Scientist: The target is a flavodoxin from Bacillaceae: MNTIIVYTSMTGNTELIARTLAKQLTNFGENVEIKDAIDTYADELSSFERILIGSYTWGDGDLPDELLDFYDELKTTDLSSNIGAVFGAGDSSYQHFARAVDLLEDTLTQQGCSILQKGLKIDQSKDLDLQEECLAFTLKLLKKEN

The starting design is a 74-residue minibinder: SLTKEQEKELLDLVKELLEEAKKDGINNNKLNVEKVKKDTLELFKKIVQMIDNEEILEEVIYYITKIIRILGLA

Modelled complex:
């Protein structure tokens, strides 16, 4: 299966999630491309069977500015041939914990993307085993290979 | 497709594999052979794909995750 991972990251936390998932999917035999959202156009997504989008949450539950051009394109892209999932780093001490994940899931669904599992929200306020959290998410992704 | 009883039997097998992995992880340098790693990961992928019951699937994923981490497979 061909997968693209598109992410935006400020402090490296969301990038680490993206690269961990890419390595795990590759170890399970997928072909994975990983790109920064700044360098990615939404019309690139049609070449991939699975799309993964990663974002942190900015300000009062908002998408980061660096994602907005890609996001605006996404809102006008037909994703009915894609399966997808969303991930992101967040901090549960804030009112809008990882809301960017929820916003992106809604948009992917509105554009016809098949979202078969809850987004991965990595809580930076907790001492979590990132490899285990990502691996459980990866195994669930592998349940559906189109 | 598996019956629910067969899915539970598969879950029990994965639980037994975890207990064996705990023993092997203490004494194990041989599980770094790349072919064995690939075949084992492919087997785990197939096991996950065979399970339709969501509750059983979550348990199977939990135990497979622990096995992979103990044995350094991914």
């Amino acid at each position: 299966m061909n997968t693209i991972i598109v992410y935006t990251s400020m402090t490296g936390n969301t990038e680490l999630i993206a690269r961990t998932l890419a390595k795990q999917l590759t170890n399970f035999g997928e072909n994975v491309e990983i790109k920064d959202a700044i360098d990615t156009y939404a019309d690139e997504l049609s070449s991939f069977e699975r799309i993964l989008i990663g974002s942190y949450t900015w300000g009062d539950g908002d998408l980061p500015d660096e994602l907005l051009d890609f996001y605006d394109e996404l809102k006008t892209t037909d994703l009915s041939s894609n399966i997808g999932a969303v991930f992101g780093a967040g901090d549960s001490s804030y009112q809008h914990f990882a809301r960017a994940v929820d916003l992106l899931e809604d948009t992917l669904t509105q554009q016809g993307c098949s979202i078969l599992q809850k987004g991965l929200k990595i809580d930076q306020s907790k001492d979590l085993d990132l490899q285990e959290e990502c691996l459980a998410f990866t195994l669930k992704l592998l349940k559906k290979e189109n | 497709s598996l019956t629910k009883e067969q899915e539970k039997e598969l879950l029990d097998l994965v639980k037994e594999l975890l207990e064996e992995a705990k023993k092997d992880g203490i004494n194990n340098n041989k599980l770094n052979v790349e072919k064995v790693k690939k075949d084992t990961l492919e087997l785990f992928k197939k096991i996950v794909q065979m399970i339709d019951n969501e509750e059983i699937l979550e348990e199977v994923i939990y135990y497979i995750t622990k096995i992979i981490r103990i044995l350094g497979l991914a």

Where do they meet?

Colleague: Every structure and binding outcome here is a computational prediction, and none comes from an assay. Binder helices 2 and 3 cover target F28, L135, A136, L139 and L142, a nonpolar patch bordered by N27, D129, Q131, E132, K140 and K143.

Scientist: Binder R69, in helix 3, forms a salt bridge with target D129 and lies against Q131 and E132. What does R69M do to the interaction?

Colleague: It is predicted to tighten it, and this candidate becomes the current lead. Methionine gives up the salt bridge, keeps the other two contacts and reaches target L135. A flexible, nonpolar chain may suit this edge of the patch better than a charge.

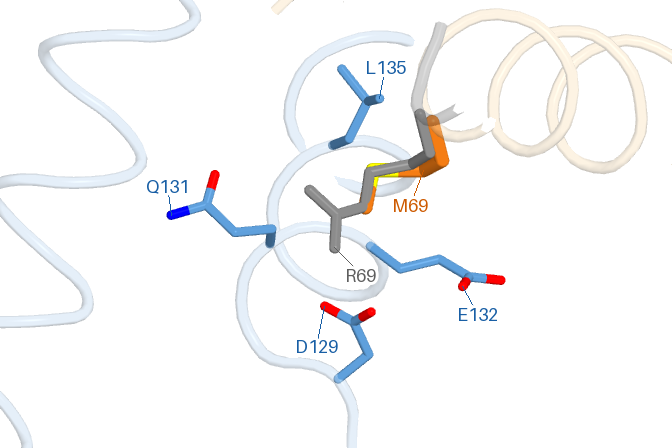
R69M with target D129, Q131, E132 and L135; the old side chain is gray, the new one orange and target residues blue. Here and below, any dashes link polar atoms that lie close in one sampled model; the description keeps to bonds found in a majority of the models.

Scientist: In binder helix 3, E58 pairs with target K140, I68 touches L135, and M69 meets Q131, E132 and L135. Is E58Q/I68W/M69N beneficial, detrimental or neutral?

Colleague: Strongly detrimental, by prediction. Q58 only grazes target K140, W68 spans F28 and L135, and N69 trades its packing for a hydrogen bond to E132. Added bulk or lost packing could be responsible, but this candidate cannot separate them.

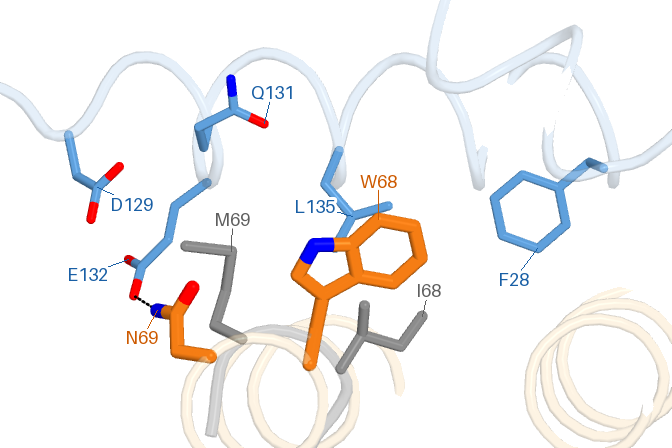
I68W and M69N with target F28, D129, Q131, E132 and L135.

Scientist: Is E58S, replacing the binder's partner for target K140, expected to enhance or reduce affinity?

Colleague: It is expected to do neither, so the current lead stays. Serine makes no lasting target contact, while binder K45 gains a hydrogen bond to the target F28 backbone and L57 meets target K143. The salt bridge seems dispensable, as ion pairs exposed to water often are.

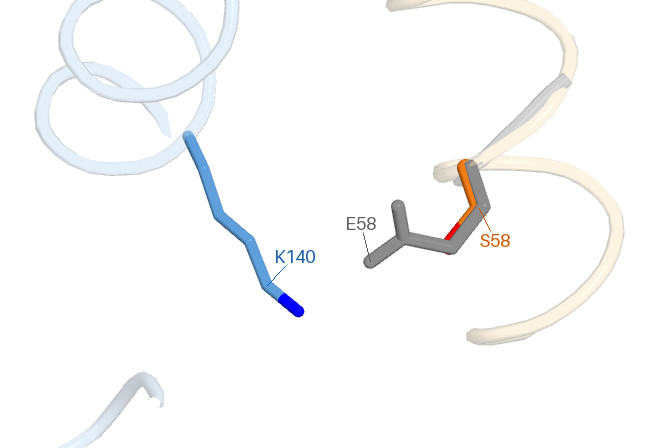
E58S with target K140.

Scientist: Binder V48, in helix 2, touches target L139 and K143. In helix 3, T65 and M69 both meet target E132 and L135, and M69 also Q131. Does V48Y/T65F/M69W enhance binding?

Colleague: No, predicted binding is greatly diminished. No reliable arrangement of the complex emerges, so there are no contacts to interpret. Three aromatic rings may be more than this interface can accommodate.

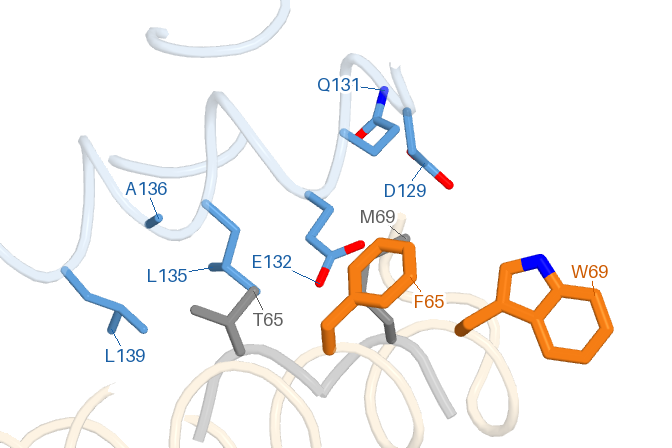
T65F and M69W with target D129, Q131, E132, L135, A136 and L139.

Scientist: E58D/T65V/I68T changes helix 3 where it meets target K140, E132 and L135. Would it keep, gain or lose binding?

Colleague: It is expected to keep it, and is not carried forward. D58 still pairs with target K140, V65 adds A136 to its contacts, and T68 still touches L135. These compact replacements apparently preserve the fit.

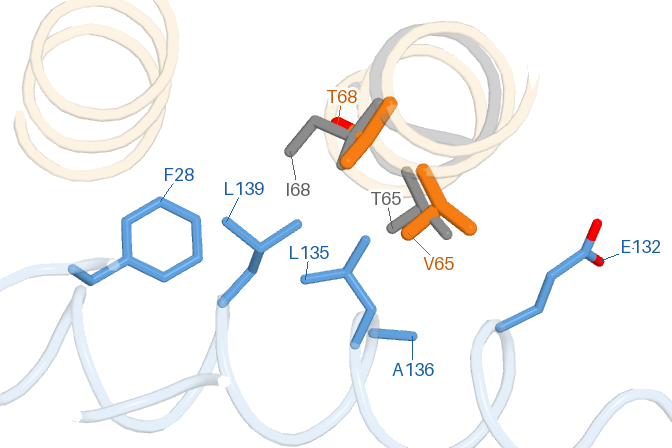
T65V and I68T with target F28, E132, L135, A136 and L139.

Scientist: Binder D52, in the loop between helices 2 and 3, forms a salt bridge with target K143. What does D52E do?

Colleague: Nothing notable; the modelled interaction holds, and D52 stays. Glutamate makes the same bridge, and binder L57 also meets K143. A flexible lysine can probably accommodate either length of acid.

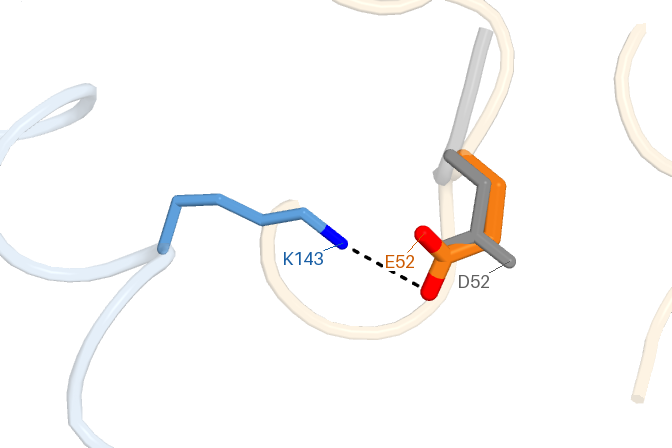
D52E with target K143.

Scientist: Binder V48 touches target L139 and K143, its neighbor Q49 hydrogen-bonds to the L142 backbone and to K143, and terminal A74 grazes N27. How would you label V48M/Q49L/A74V?

Colleague: Detrimental, in the prediction. M48 adds target L142, and L49 lies against K143 and N146, keeping its backbone bond to K143 but losing the bond to L142. Elsewhere, binder E54 and L57 gain contacts while K45, I61 and T65 lose some. The missing hydrogen bond or shifted packing may outweigh the gains.

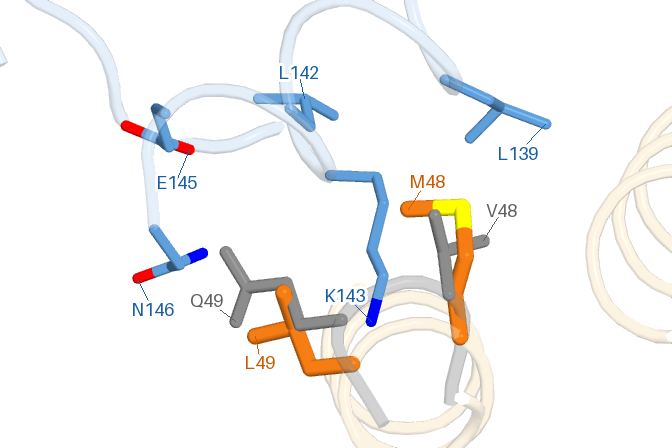
V48M and Q49L with target L139, L142, K143, E145 and N146.

Scientist: Is A74V alone, at the binder's tip near target N27, affinity-enhancing or affinity-reducing?

Colleague: Expected to be neither, so alanine stays. Valine only brushes target N27 and L135. That suggests the previous loss involves the replacements at 48, 49 or both.

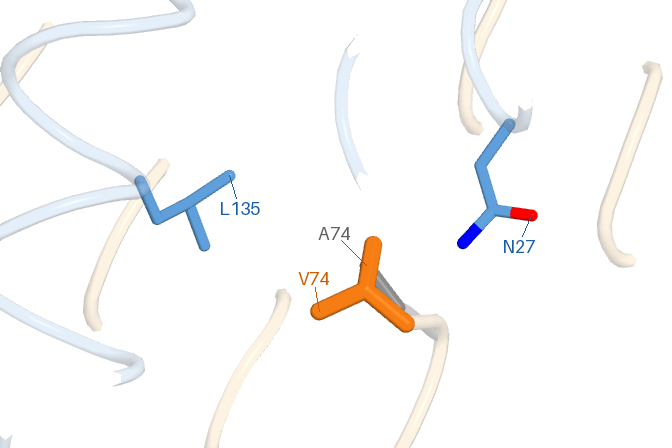
A74V with target N27 and L135.

Scientist: Q49N shortens the binder amide that bonds to the backbone of target L142. Is binding enhanced?

Colleague: No, computed binding is essentially unaltered, and Q49 stays. Asparagine keeps the bonds to target L142 and K143 and adds one to the K144 backbone, while binder V48 loses target L139. The gain and loss may cancel.

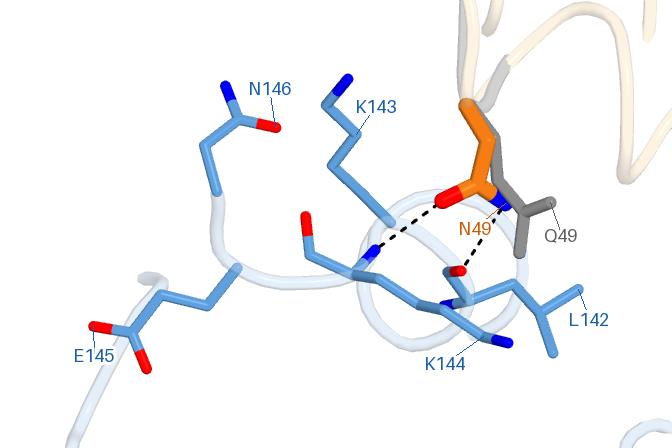
Q49N with target L142, K143, K144, E145 and N146.

Scientist: Binder I68 rests against target L135. Would I68W by itself keep, gain or lose binding?

Colleague: It is predicted to lose a great deal. Tryptophan reaches target F28 as well as L135, and binder T65 gains A136. However, binder T65 and K66 lose their packing against E132, and K45 against L142. The large ring probably displaces the helices, which could also account for the result with E58Q/I68W/M69N.

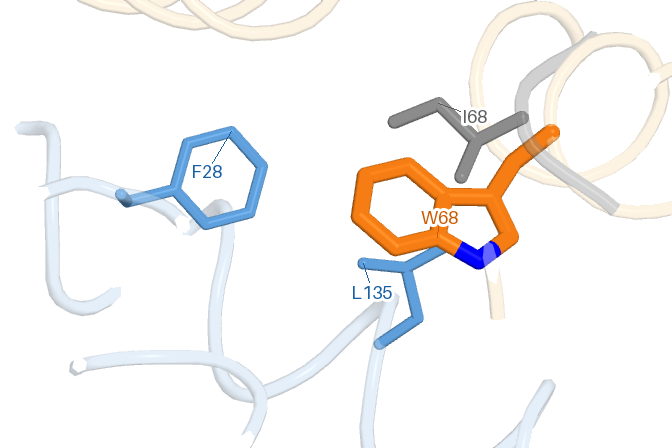
I68W with target F28 and L135.

Scientist: Binder T65 sits against target E132 and L135. What does T65H do to the interaction?

Colleague: It loosens the modelled interaction sharply. Histidine adds target A136 and L139 and bonds to the E132 backbone, but binder V48, I61 and K66 lose packing against L139, A136 and E132, respectively. The ring seems to win its contacts at the expense of the surrounding residues.

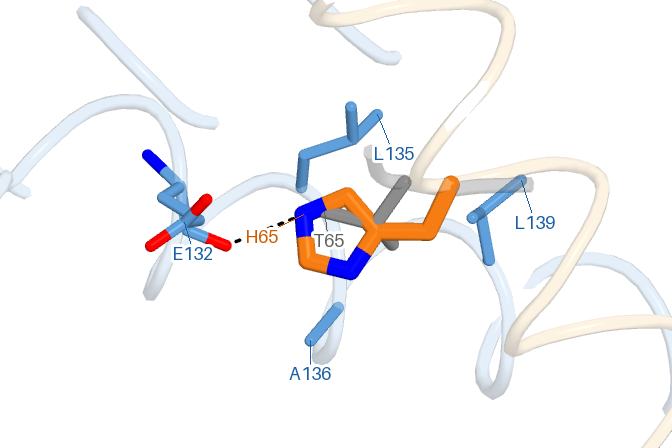
T65H with target E132, L135, A136 and L139.

Scientist: Binder L41, in helix 2, covers target N27 and F28; loop residue I51 bonds through its backbone to K143; and E58 pairs with K140. Which label fits L41I/I51N/E58L?

Colleague: Severely detrimental, as computed, with no dependable placement of the binder. Altered branching at 41 or a polar group at 51 might disturb the packing, but no single replacement can be blamed.

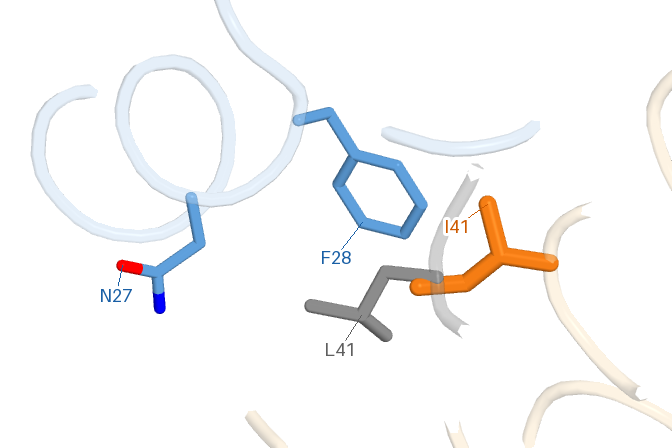
L41I with target N27 and F28.

Scientist: I51D/T65I/I68M changes that loop residue beside target K143, along with the helix 3 contacts to E132 and L135. Should it enhance or reduce affinity?

Colleague: It is expected to reduce it greatly. The binder again has no trustworthy position, so contacts cannot explain the result. A charge replacing I51 might unsettle the loop, or helix 3 might fit less well.

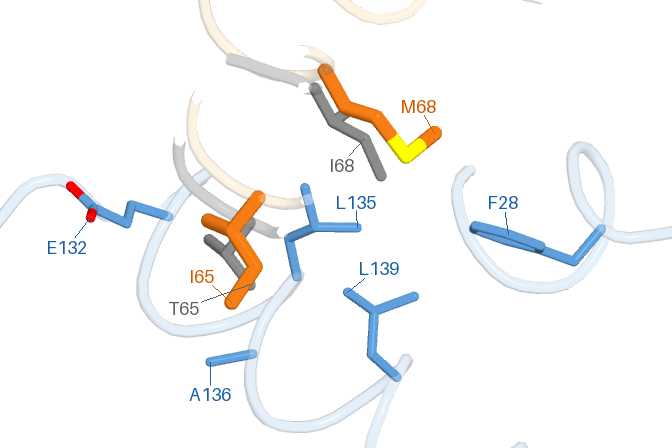
T65I and I68M with target F28, E132, L135, A136 and L139.

Scientist: Binder V33, in a loop, has no stable target contact; M50, in helix 2, grazes target K143; and T65 meets E132 and L135. Does V33D/M50A/T65V enhance binding?

Colleague: Yes, predicted binding is enhanced, and this becomes the current lead, with M69 retained. V65 adds target A136, while D33 and A50 have no lasting target contact. Binder K66 loses packing against E132, and M69 against L135. Valine offers a nonpolar surface of threonine's size, which plausibly suits the patch. Yet T65V also appears in a neutral candidate, so it cannot take the credit alone.

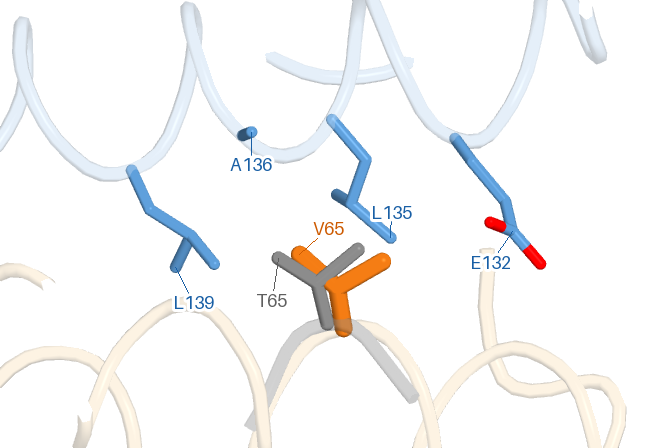
T65V with target E132, L135, A136 and L139.

Scientist: Binder K4, in helix 1, and N29, in a loop, lack regular target contacts, while E58 pairs with target K140. Would K4L/N29P/E58D keep, gain or lose binding?

Colleague: It is predicted to keep it, leaving the current lead in place. D58 preserves the salt bridge and the other two still do not engage the target, which probably explains why little changes.

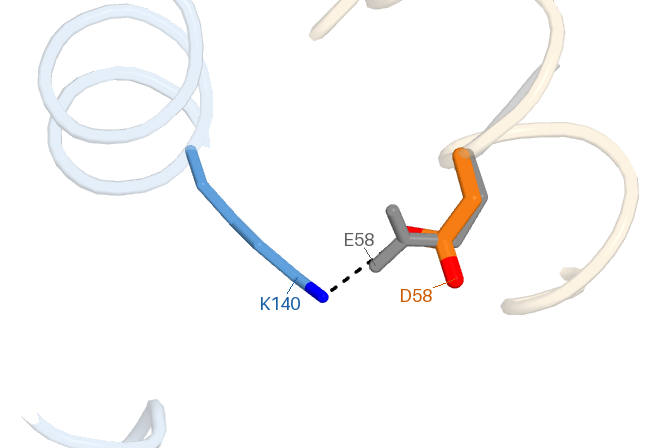
E58D with target K140.

Scientist: What does N29P do alone, in that binder loop off the interface?

Colleague: Nothing notable; the computed interaction holds, and N29 stays. Proline makes no persistent target contact either, and the loop seems to tolerate its rigidity.

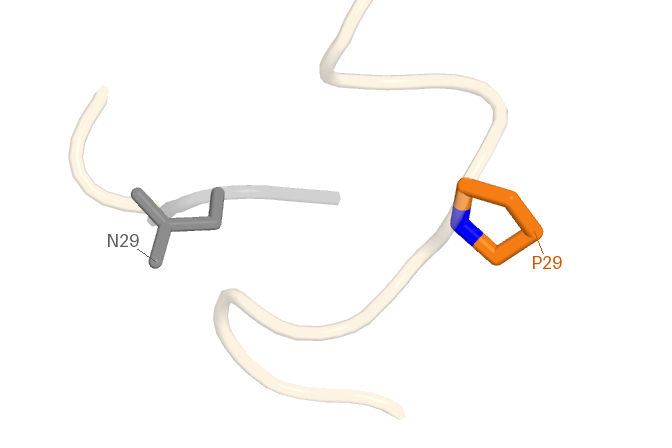
N29P, with the old binder laid onto the new pose and no target residue close enough to draw.

Scientist: Binder L41 covers target N27 and F28, while the I51 backbone and L57, in helix 3, meet target K143. Is L41Q/I51A/L57M beneficial, detrimental or neutral?

Colleague: Predicted to be highly detrimental. Q41 keeps target F28 but loses N27. A51 and M57 maintain their contacts with K143, although binder V48 loses its own. A polar amide may cover F28 poorly, and alanine may support the loop less well, but neither is tested alone.

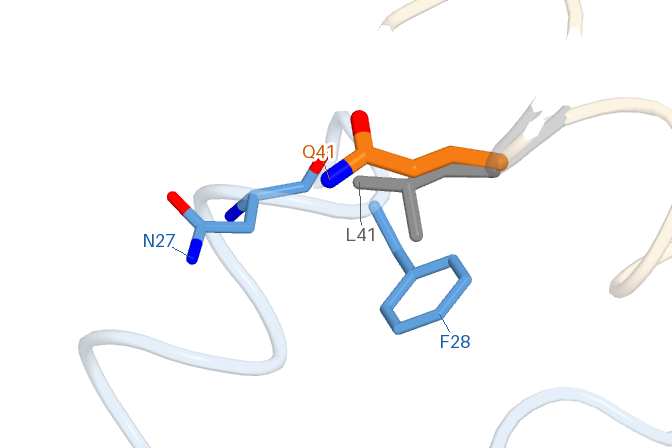
L41Q with target N27 and F28.

Scientist: Binder I51 bonds to target K143, E58 pairs with K140, and A74 skims N27. Is I51V/E58K/A74E expected to enhance or reduce affinity?

Colleague: Neither is expected, so the current lead stands. V51 keeps the backbone bond, K58 has no regular target partner, and E74 only brushes target K23, N27 and Q131. Tolerance of a reversed charge again suggests that the bridge to K140 contributes little.

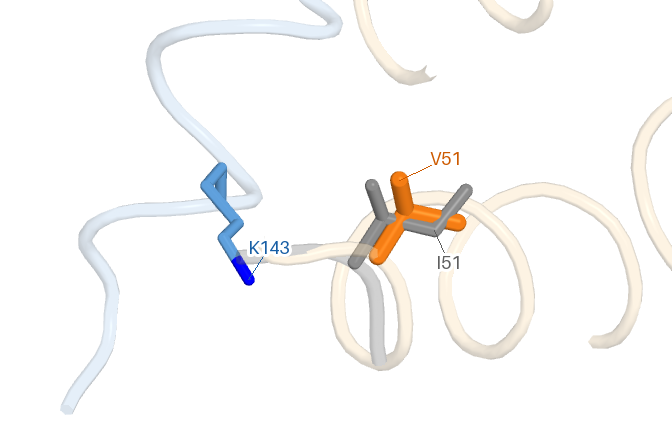
I51V with target K143.

Scientist: Which design is best overall?

Colleague: The one carrying V33D/M50A/T65V/R69M. It is predicted to bind far better than the starting design, with a confidently modelled interface.

Its sequence is: SLTKEQEKELLDLVKELLEEAKKDGINNNKLNDEKVKKDTLELFKKIVQAIDNEEILEEVIYYIVKIIMILGLA

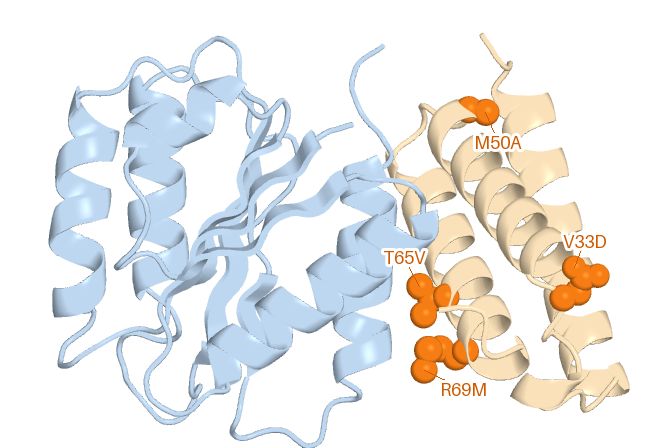
The whole final complex, with the target pale blue, the binder pale orange and side chains that differ from the start as orange spheres.

Scientist: So what does this target want from a binder?

Colleague: The predictions favor a closely fitting aliphatic face. Binder L41 covers target F28; binder V48, I61 and I64 gather around target L139; and binder V65 and I68 cover target L135. I61 and I64 are never varied, so their role is inferred from contacts alone. Position 65 suits a compact valine or threonine. At 69, methionine is favored over arginine, the only gain traced to a single replacement.

At the rim, the favored designs keep an amide at binder 49 for the backbone of target L142, and an acid at 52 for target K143. Position 51 bonds to K143 through its backbone, yet only candidates with isoleucine or valine there hold up, although the others also carry further replacements. Binder 58 and 74 are permissive.

The predictions argue most clearly against tryptophan at 68 and histidine at 65. Less certainly, because those replacements come in combinations, they discourage enlarging V48, removing the amide at 49 or replacing L41. On this surface, they favor a side chain that preserves its neighbors' packing over one that merely touches more of the target.